Designing a minibinder for nucleoside diphosphate kinase

Our target is nucleoside diphosphate kinase from an unclassified member of Candidatus Nanohaloarchaea.

Here is its sequence: MSNNVEQVERTFVAVKPDAVKRGLVGEITKRFEDAGFKICGMKMVQATDQLLEQHYEEHVDKPFYEGLADYMKEGPIVGMVLEGVHAAENIRKIVGDTSAKDAHPSTIRGQYGHMSMDYADEAGRLYKNLVHASEPGEQEREIEIWFEEKELHDYQTAHEEETR

And here is the starting binder: GPDEPLTPEEAKRYFKESDRLLKRLHELLKKYKAGDKSIAKEIYDVSLQLFQVLVKKDPHKGKNALEQFLGYGGKVLTSKQLFYILAPFIN

Backbone model:
């Protein structure tokens, strides 16, 4: 039987400013490692206009773009490159539905995203969804936007052959 | 859930509700343009409610609702207000 090495890929995750301010970087990172994903790169950055225009290029011409960009610049972001079998698809399952109200309670957004559209409206606070995870097919572009090759590392984890 | 087809009764209810909210929004926009800035929060609140109803009417998870809402909100809401309403749908 062939192993799953053919389906090993990398994907991009950004821990957004709201999650960083809440002190969730460690817990979010642990979730990915517990699921067997290898960290190939990790850094804290303050997003620039140029970075966000590349990352969100499909939204740049939308009337909400300035608000989106302001949100992503409210504080530092922790970017990660994660590697594993079907990483883009499976990391998105761990992250959960974009809306915390609709996200399964076992996912990152479901467990830590107390703010829903309804609750944020009552409290007068902006709804935020904690984490960005690359859509399948977009991960290579997003990795190149956020990381230089020298910031990505190849190494073997202790349990790699058993988790793949 | 959002992926299930609406029953005829649900569709009629959401259509009636979106129509009511749209009429209210037009009334508020008229007052806002005439100089009454004190209703800015109500404009935002009604816009949020309208978008929520449009999402419920759209069996394909709000793609059409998003495009339809941008046609209304882009003319009167700030970019920040638009983002706050749309944030649940932006990865």
């Amino acid at each position: 039987m062939s192993n799953n090495v053919e389906q090993v890929e990398r994907t991009f995750v950004a821990v957004k400013p709201d999650a960083v301010k809440r002190g969730l970087v460690g817990e979010i990172t642990k979730r990915f490692e517990d699921a067997g994903f290898k960290i190939c790169g990790m850094k804290m950055v303050q997003a620039t206009d140029q970075l966000l225009e590349q990352h969100y290029e499909e939204h740049v011409d939308k009337p909400f773009y300035e608000g989106l960009a302001d949100y992503m610049k409210e504080g530092p972001i922790v970017g990660m490159v994660l590697e594993g079998v079907h990483a883009a698809e499976n990391i998105r399952k761990i992250v959960g539905d974009t809306s915390a109200k609709d996200a399964h309670p076992s996912t990152i957004r479901g467990q830590y995203g107390h703010m829903s559209m309804d609750y944020a409206d009552e409290a007068g606070r902006l709804y935020k969804n904690l984490v960005h995870a690359s859509e399948p097919g977009e991960q290579e572009r997003e990795i190149e936007i956020w990381f230089e090759e020298k910031e990505l590392h190849d190494y073997q984890t202790a349990h790699e052959e058993e988790t793949r | 859930g959002p992926d299930e087809p609406l029953t005829p009764e649900e569709a009629k209810r959401y259509f009636k509700e979106s129509d009511r909210l749209l009429k209210r929004l037009h009334e508020l926009l008229k007052k806002y343009k005439a100089g009454d800035k004190s209703i800015a929060k109500e404009i935002y609140d009604v816009s949020l409610q309208l978008f929520q109803v449009l999402v419920k009417k759209d069996p394909h998870k709000g793609k059409n609702a998003l495009e339809q809402f941008l046609g209304y909100g882009g003319k009167v809401l700030t970019s920040k207000q638009l983002f706050y309403i749309l944030a649940p749908f932006i990865n």

Every structure and outcome I describe is computed, and none has been confirmed by experiment.

The first trial mutates the binder with p.Leu82Trp and p.Ile90His, and the prediction is that this greatly weakens binding. In the starting design, our baseline, Leu82 in helix 4 rests against target Pro63 and Phe64, while Ile90 in the tail meets target Phe64 and Leu68. The variant has no reliable placement on the target. Extra bulk or polarity may disturb this hydrophobic patch, but we cannot separate the two mutations.

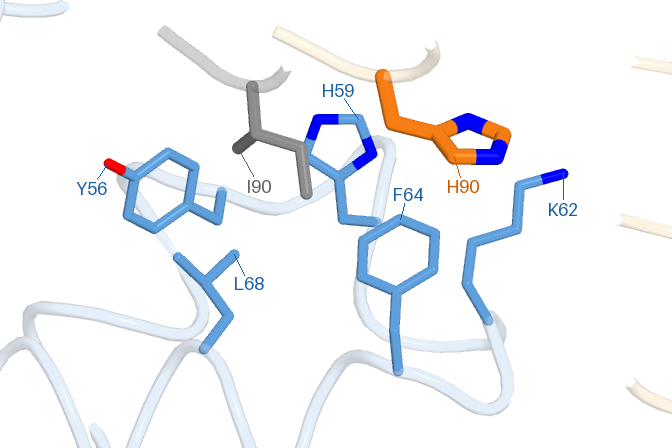
Here p.Ile90His is laid onto the baseline pose near target His59, Phe64 and Leu68, with the old side chain gray, the new one orange and target residues blue. Here and below, any dashes link polar atoms that lie close in one sampled model; the description keeps to bonds found in a majority of the models.

Next come p.Gln52Leu and p.Gly71Ala, a change predicted to be about neutral for binding. These positions, in binder helices 2 and 3, make no lasting contact with the target before or after, which may be why so little happens. We keep the baseline.

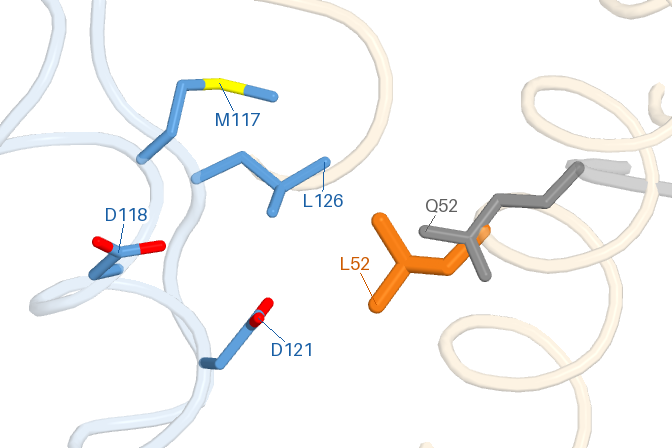
Mutation p.Gln52Leu is shown with target Met117, Asp118, Asp121 and Leu126.

The variant with p.Tyr84His and p.Pro88Val is modelled as a severely compromised binder. In the baseline's helix 4, Tyr84 leans on target Leu126, and Pro88 on target Ser99 and Tyr127. No dependable pose emerges afterward. Proline's rigid ring may help shape the end of this helix, though this trial alone cannot assign blame.

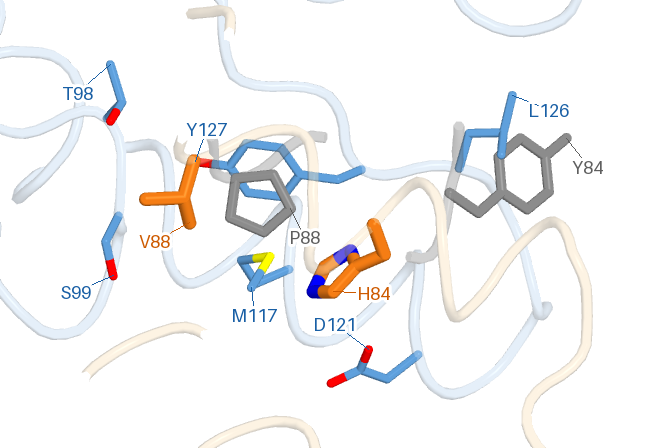
Mutations p.Tyr84His and p.Pro88Val appear with target Ser99, Leu126 and Tyr127.

Now take p.Leu48Ile and p.Ser79Leu, which I expect from the calculation to weaken binding sharply. Binder Leu48, in helix 2, has no regular partner on the target, but Ser79 in helix 4 hydrogen-bonds to the target backbone at Pro63, Phe64, Glu66 and Gly67. A leucine side chain cannot form such bonds, so I suspect the serine's loss, although the variant's pose is too uncertain to inspect.

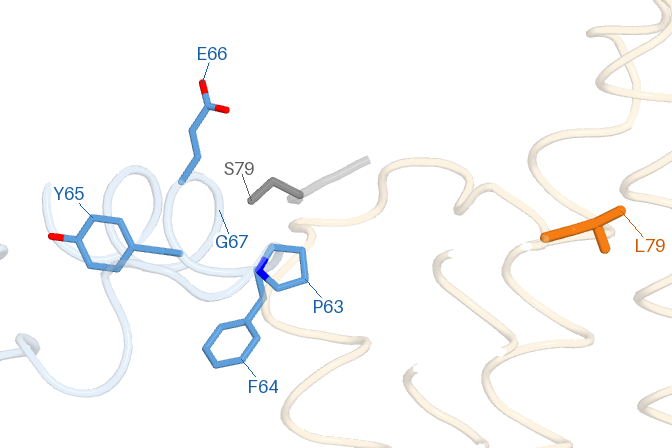
Mutation p.Ser79Leu is overlaid on the baseline pose beside target Pro63 through Gly67.

The p.Lys80Tyr and p.Phe83Trp change, within helix 4, hurts predicted binding. Binder Lys80 only grazes target Gly67, whereas Phe83 nestles against target Gly67, Leu68, Tyr71 and Leu126. Glycine leaves room for a ring to approach the target's helix, but tryptophan may be the wrong shape for that space. Without a trustworthy pose, that remains an inference.

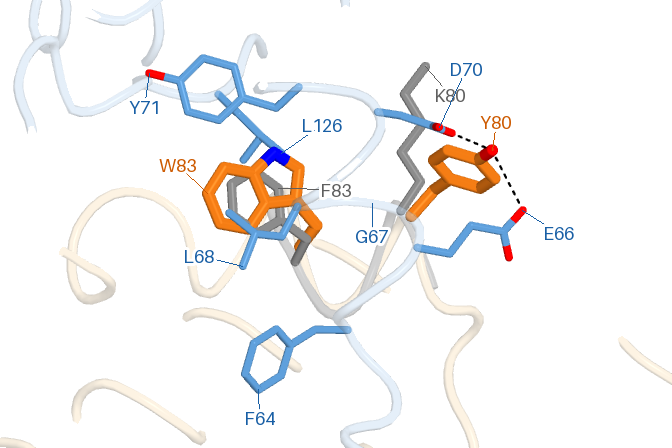
Mutations p.Lys80Tyr and p.Phe83Trp are drawn with target Gly67, Leu68, Tyr71 and Leu126.

With p.Leu48Phe and p.Asn91Asp, the variant behaves in the prediction as a poorer binder. Binder position 48 still makes no regular contact. Asn91, at the binder's tip, hydrogen-bonds through its backbone to target Lys16, Tyr56 and His132, and through its side chain to target Arg109, His132 and the Ala133 backbone. Aspartate keeps only the Tyr56 bond and gains a salt bridge to target Arg92, but sits near the like charge of target Glu135. Binder Tyr84 also loses target Leu126. The salt bridge apparently cannot repay these costs.

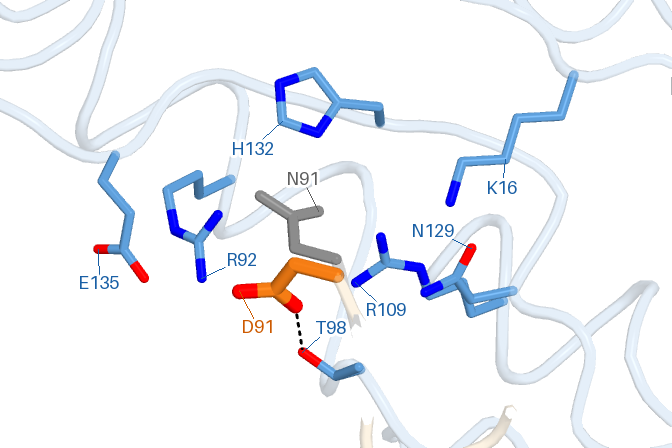
Mutation p.Asn91Asp is shown among target Lys16, Arg92, Arg109, His132 and Glu135.

For p.Ser79Arg with p.Leu82Ala, the expectation is much weaker binding. Both original residues engage target Pro63 and Phe64, serine through hydrogen bonds and leucine through packing. The variant cannot be placed with confidence. Plausibly arginine is too long to sit so near the backbone, alanine is too short to cover the patch, or both.

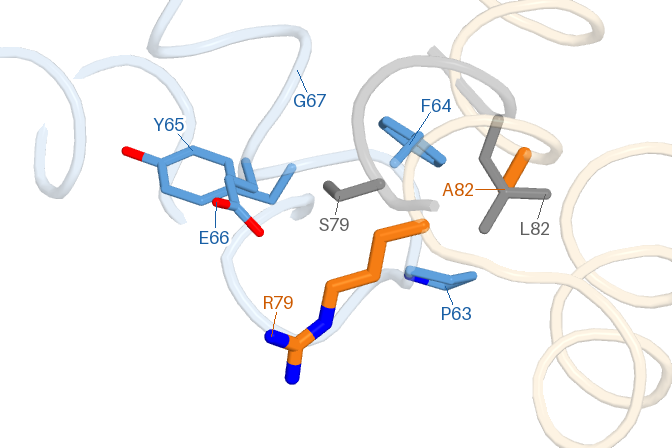
Mutations p.Ser79Arg and p.Leu82Ala appear beside target Pro63 through Gly67.

In helix 1, the p.Leu22His and p.Leu29Gln change helps predicted binding. Both swap a hydrophobic side chain for a polar one, yet neither position consistently touches the target before or after. The contacts do not explain this gain. Both mutations go forward into the new baseline.

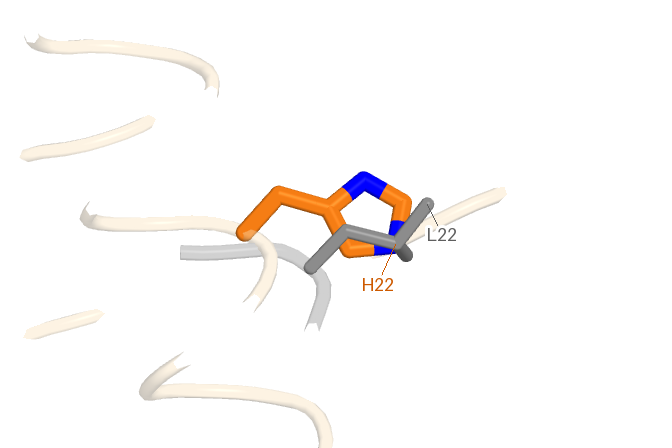
Mutation p.Leu22His is shown with no target residue near enough to draw.

The variant adding p.Phe83Ile and p.Ala87Asn is computed to be a far poorer binder. In the baseline's helix 4, Phe83 covers target Gly67, Leu68 and Tyr71, and the backbone of Ala87 hydrogen-bonds to target Asn129. The variant finds no convincing pose. Isoleucine may be a poor substitute for a flat ring, or polar asparagine may not suit position 87.

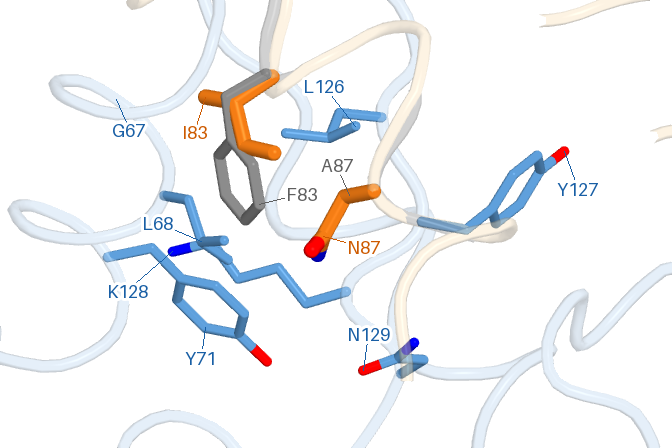
Mutations p.Phe83Ile and p.Ala87Asn are drawn with target Gly67, Leu68, Tyr71 and Asn129.

Turning to p.Tyr84Phe and p.Phe89His, the prediction is that they leave binding about unchanged. Without its hydroxyl, the binder's ring at 84 keeps target Leu126 and adds target Lys128, while binder position 89 lets go of target Ser99. The pose shifts, bringing binder His22 against target Lys62, Pro63 and Phe64. Meanwhile binder Leu70 loses target Phe64, and binder Ile90 loses target Lys16 and Leu68. Gains and losses seem to cancel, and neither mutation is kept.

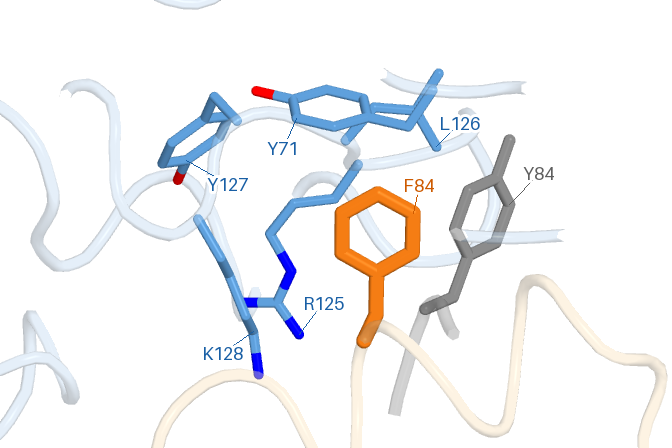
Mutation p.Tyr84Phe appears with target Tyr71, Leu126 and Lys128.

The p.Leu86His and p.Pro88Leu change badly hurts predicted binding. In the baseline, Leu86 lies against target Phe64 and Pro88 against target Tyr127, while the variant's placement is unresolved. A polar group beside that phenylalanine could be costly, and so could losing the proline ring, as we suspected with valine.

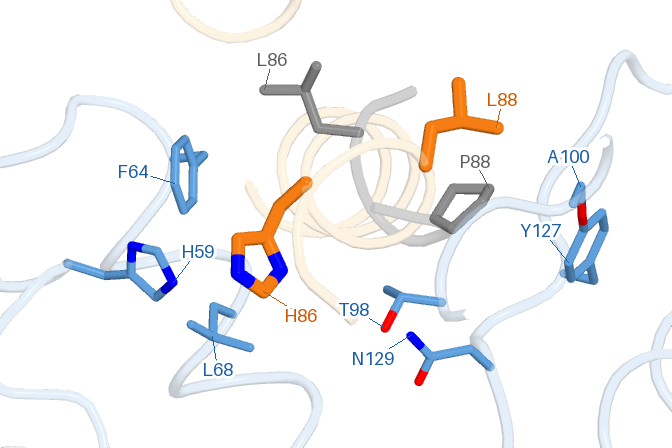
Mutations p.Leu86His and p.Pro88Leu are laid onto the baseline pose near target Phe64, Thr98 and Tyr127.

Combining p.Phe83His with p.Asn91Phe gives what is modelled as a heavily compromised binder. There is no reliable pose to read, but the chemistry is suggestive. Histidine brings polarity to the contact with target Leu68 and Tyr71, and phenylalanine cannot reproduce asparagine's side-chain hydrogen bonds to target Arg109, His132 and Ala133. Either could account for the loss.

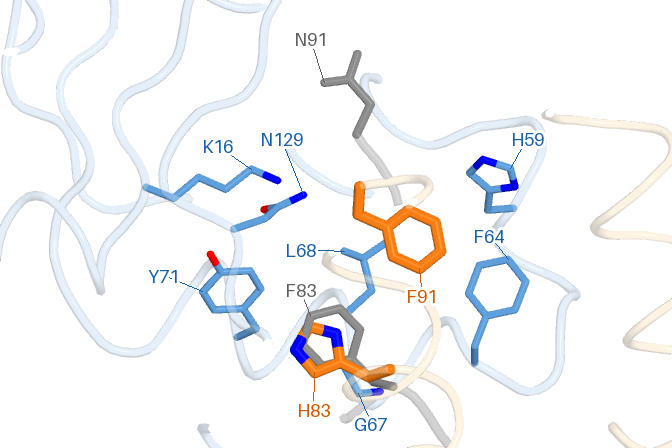
Mutations p.Phe83His and p.Asn91Phe are shown with target Lys16, Leu68, Tyr71 and Asn129.

Next, p.Tyr44Ser and p.Ile90Val are expected to weaken binding. In binder helix 2, serine gives up the tyrosine's faint touch on target Leu126. Valine keeps target Leu68 and the backbone bond to target Asn129, but loses target Phe64 and the backbone bond to target Lys16. Binder Phe83 picks up Phe64, apparently without making up the difference. Valine may simply be a carbon too short.

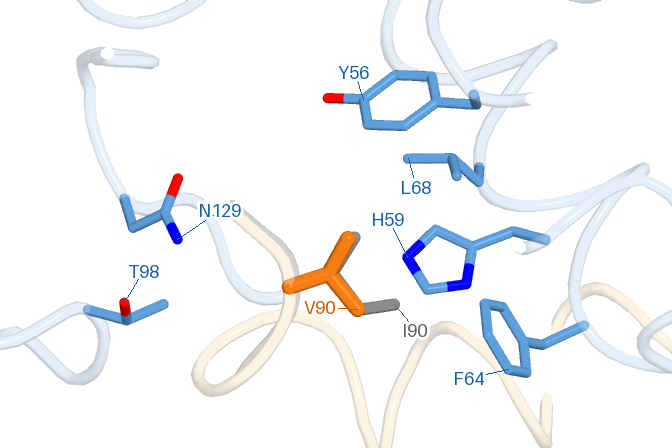
Mutation p.Ile90Val is drawn with target Phe64, Leu68 and Asn129.

The p.Phe15Ser and p.Ser47Glu change hurts computed binding. These positions, in binder helices 1 and 2, have no persistent target contact in either design, so the interface offers no explanation. An effect on the binder's own fold is possible.

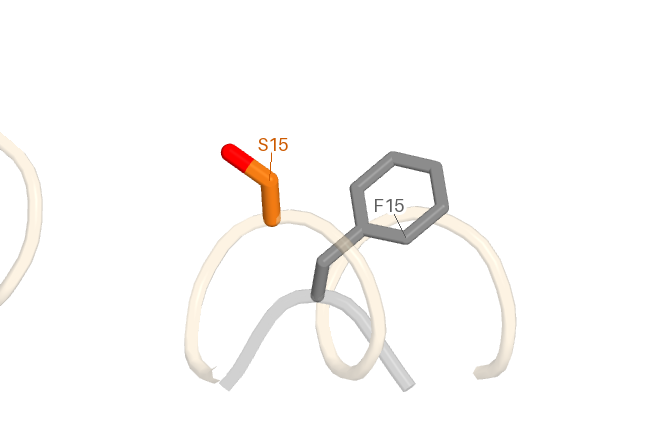
Mutation p.Phe15Ser appears with no target residue close enough to include.

The variant with p.Tyr84His and p.Ala87Leu is predicted to be a greatly improved binder. Histidine retains the contact with target Leu126. Where alanine offered a backbone bond to target Asn129, leucine lies along target Tyr127, Lys128 and Asn129. The pose shifts, and binder His22 meets target Lys62, Pro63 and Phe64, while binder Leu70, Pro88 and Phe89 lose target Phe64, Tyr127 and Ser99, respectively.

Those His22 contacts also arose in a neutral trial, so leucine's added packing is a tempting explanation, though it is never tested alone. Histidine is evidently acceptable at 84 here, which points suspicion for the earlier loss toward p.Pro88Val. This variant becomes the baseline.

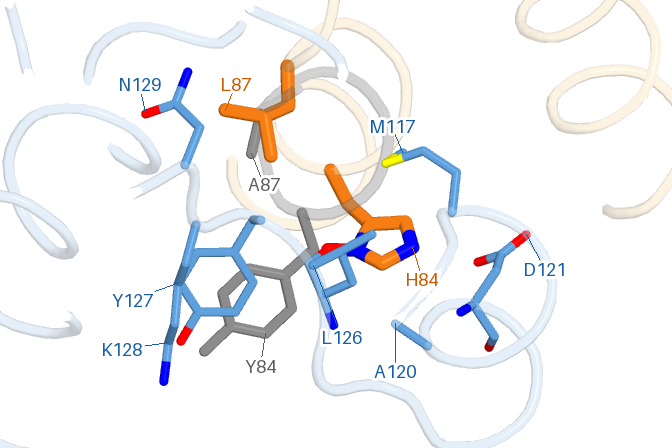
Mutations p.Tyr84His and p.Ala87Leu are shown with target Leu126, Tyr127, Lys128 and Asn129.

For p.Lys33Asn with p.His84Glu, the prediction is stronger binding. Binder position 33, in helix 1, gives up a salt bridge to target Glu66, and position 84 trades its packing against target Leu126 for a glancing touch on target Arg125. Elsewhere, binder Gln29 gains a hydrogen bond to the backbone of target Pro63, and binder Phe83 reaches target Lys128. The benefit may therefore be indirect, and both mutations are kept.

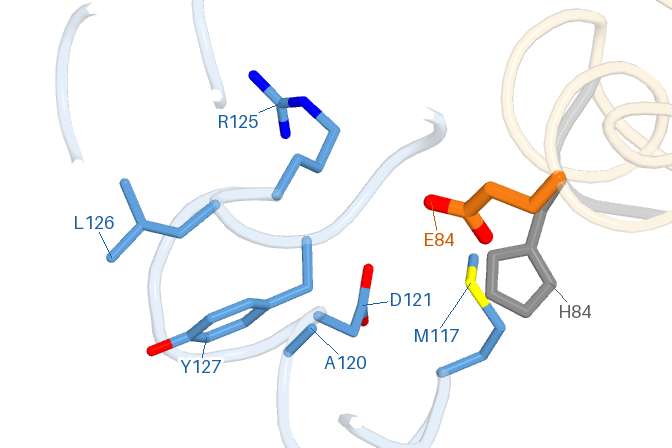
Mutation p.His84Glu appears with target Asp121, Arg125 and Leu126.

That gives us the best design of the run, carrying p.Leu22His, p.Leu29Gln, p.Lys33Asn, p.Tyr84Glu and p.Ala87Leu. Its interface is confidently modelled, and its predicted binding is far better than at the start.

Here is its sequence: GPDEPLTPEEAKRYFKESDRLHKRLHELQKKYNAGDKSIAKEIYDVSLQLFQVLVKKDPHKGKNALEQFLGYGGKVLTSKQLFEILLPFIN

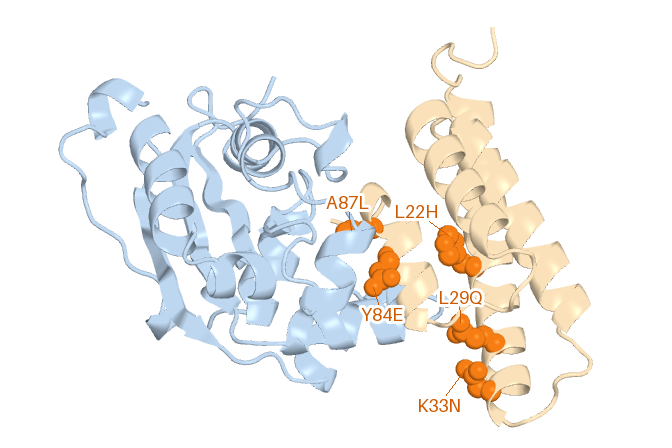
The whole final complex shows the target in pale blue, the binder in pale orange and side chains that differ from the start as orange spheres.

So what does this target want? The predictions favor an interface carried by the binder's helix 4 and tail. They favor a small hydrogen-bonding serine at 79 against the target backbone, phenylalanine at 83, and aliphatic side chains at 82, 86 and 90 over the patch formed by target Pro63, Phe64 and Leu68. They also favor leucine at 87 against target Lys128 and Asn129, proline at 88, and a neutral amide at 91 for target Arg109 and His132. In support, the binder's polar His22, His26 and Gln29 line the target stretch from Asp61 to Phe64, while binder position 84 accepts quite different side chains.

Because the mutations come in pairs, the warnings about single positions are inferences. Still, the predictions argue against bulk at binder position 79, replacing Phe83 or Pro88, resizing or adding polarity to the residues at 82, 86 and 90, and putting an acid or an aromatic ring at 91.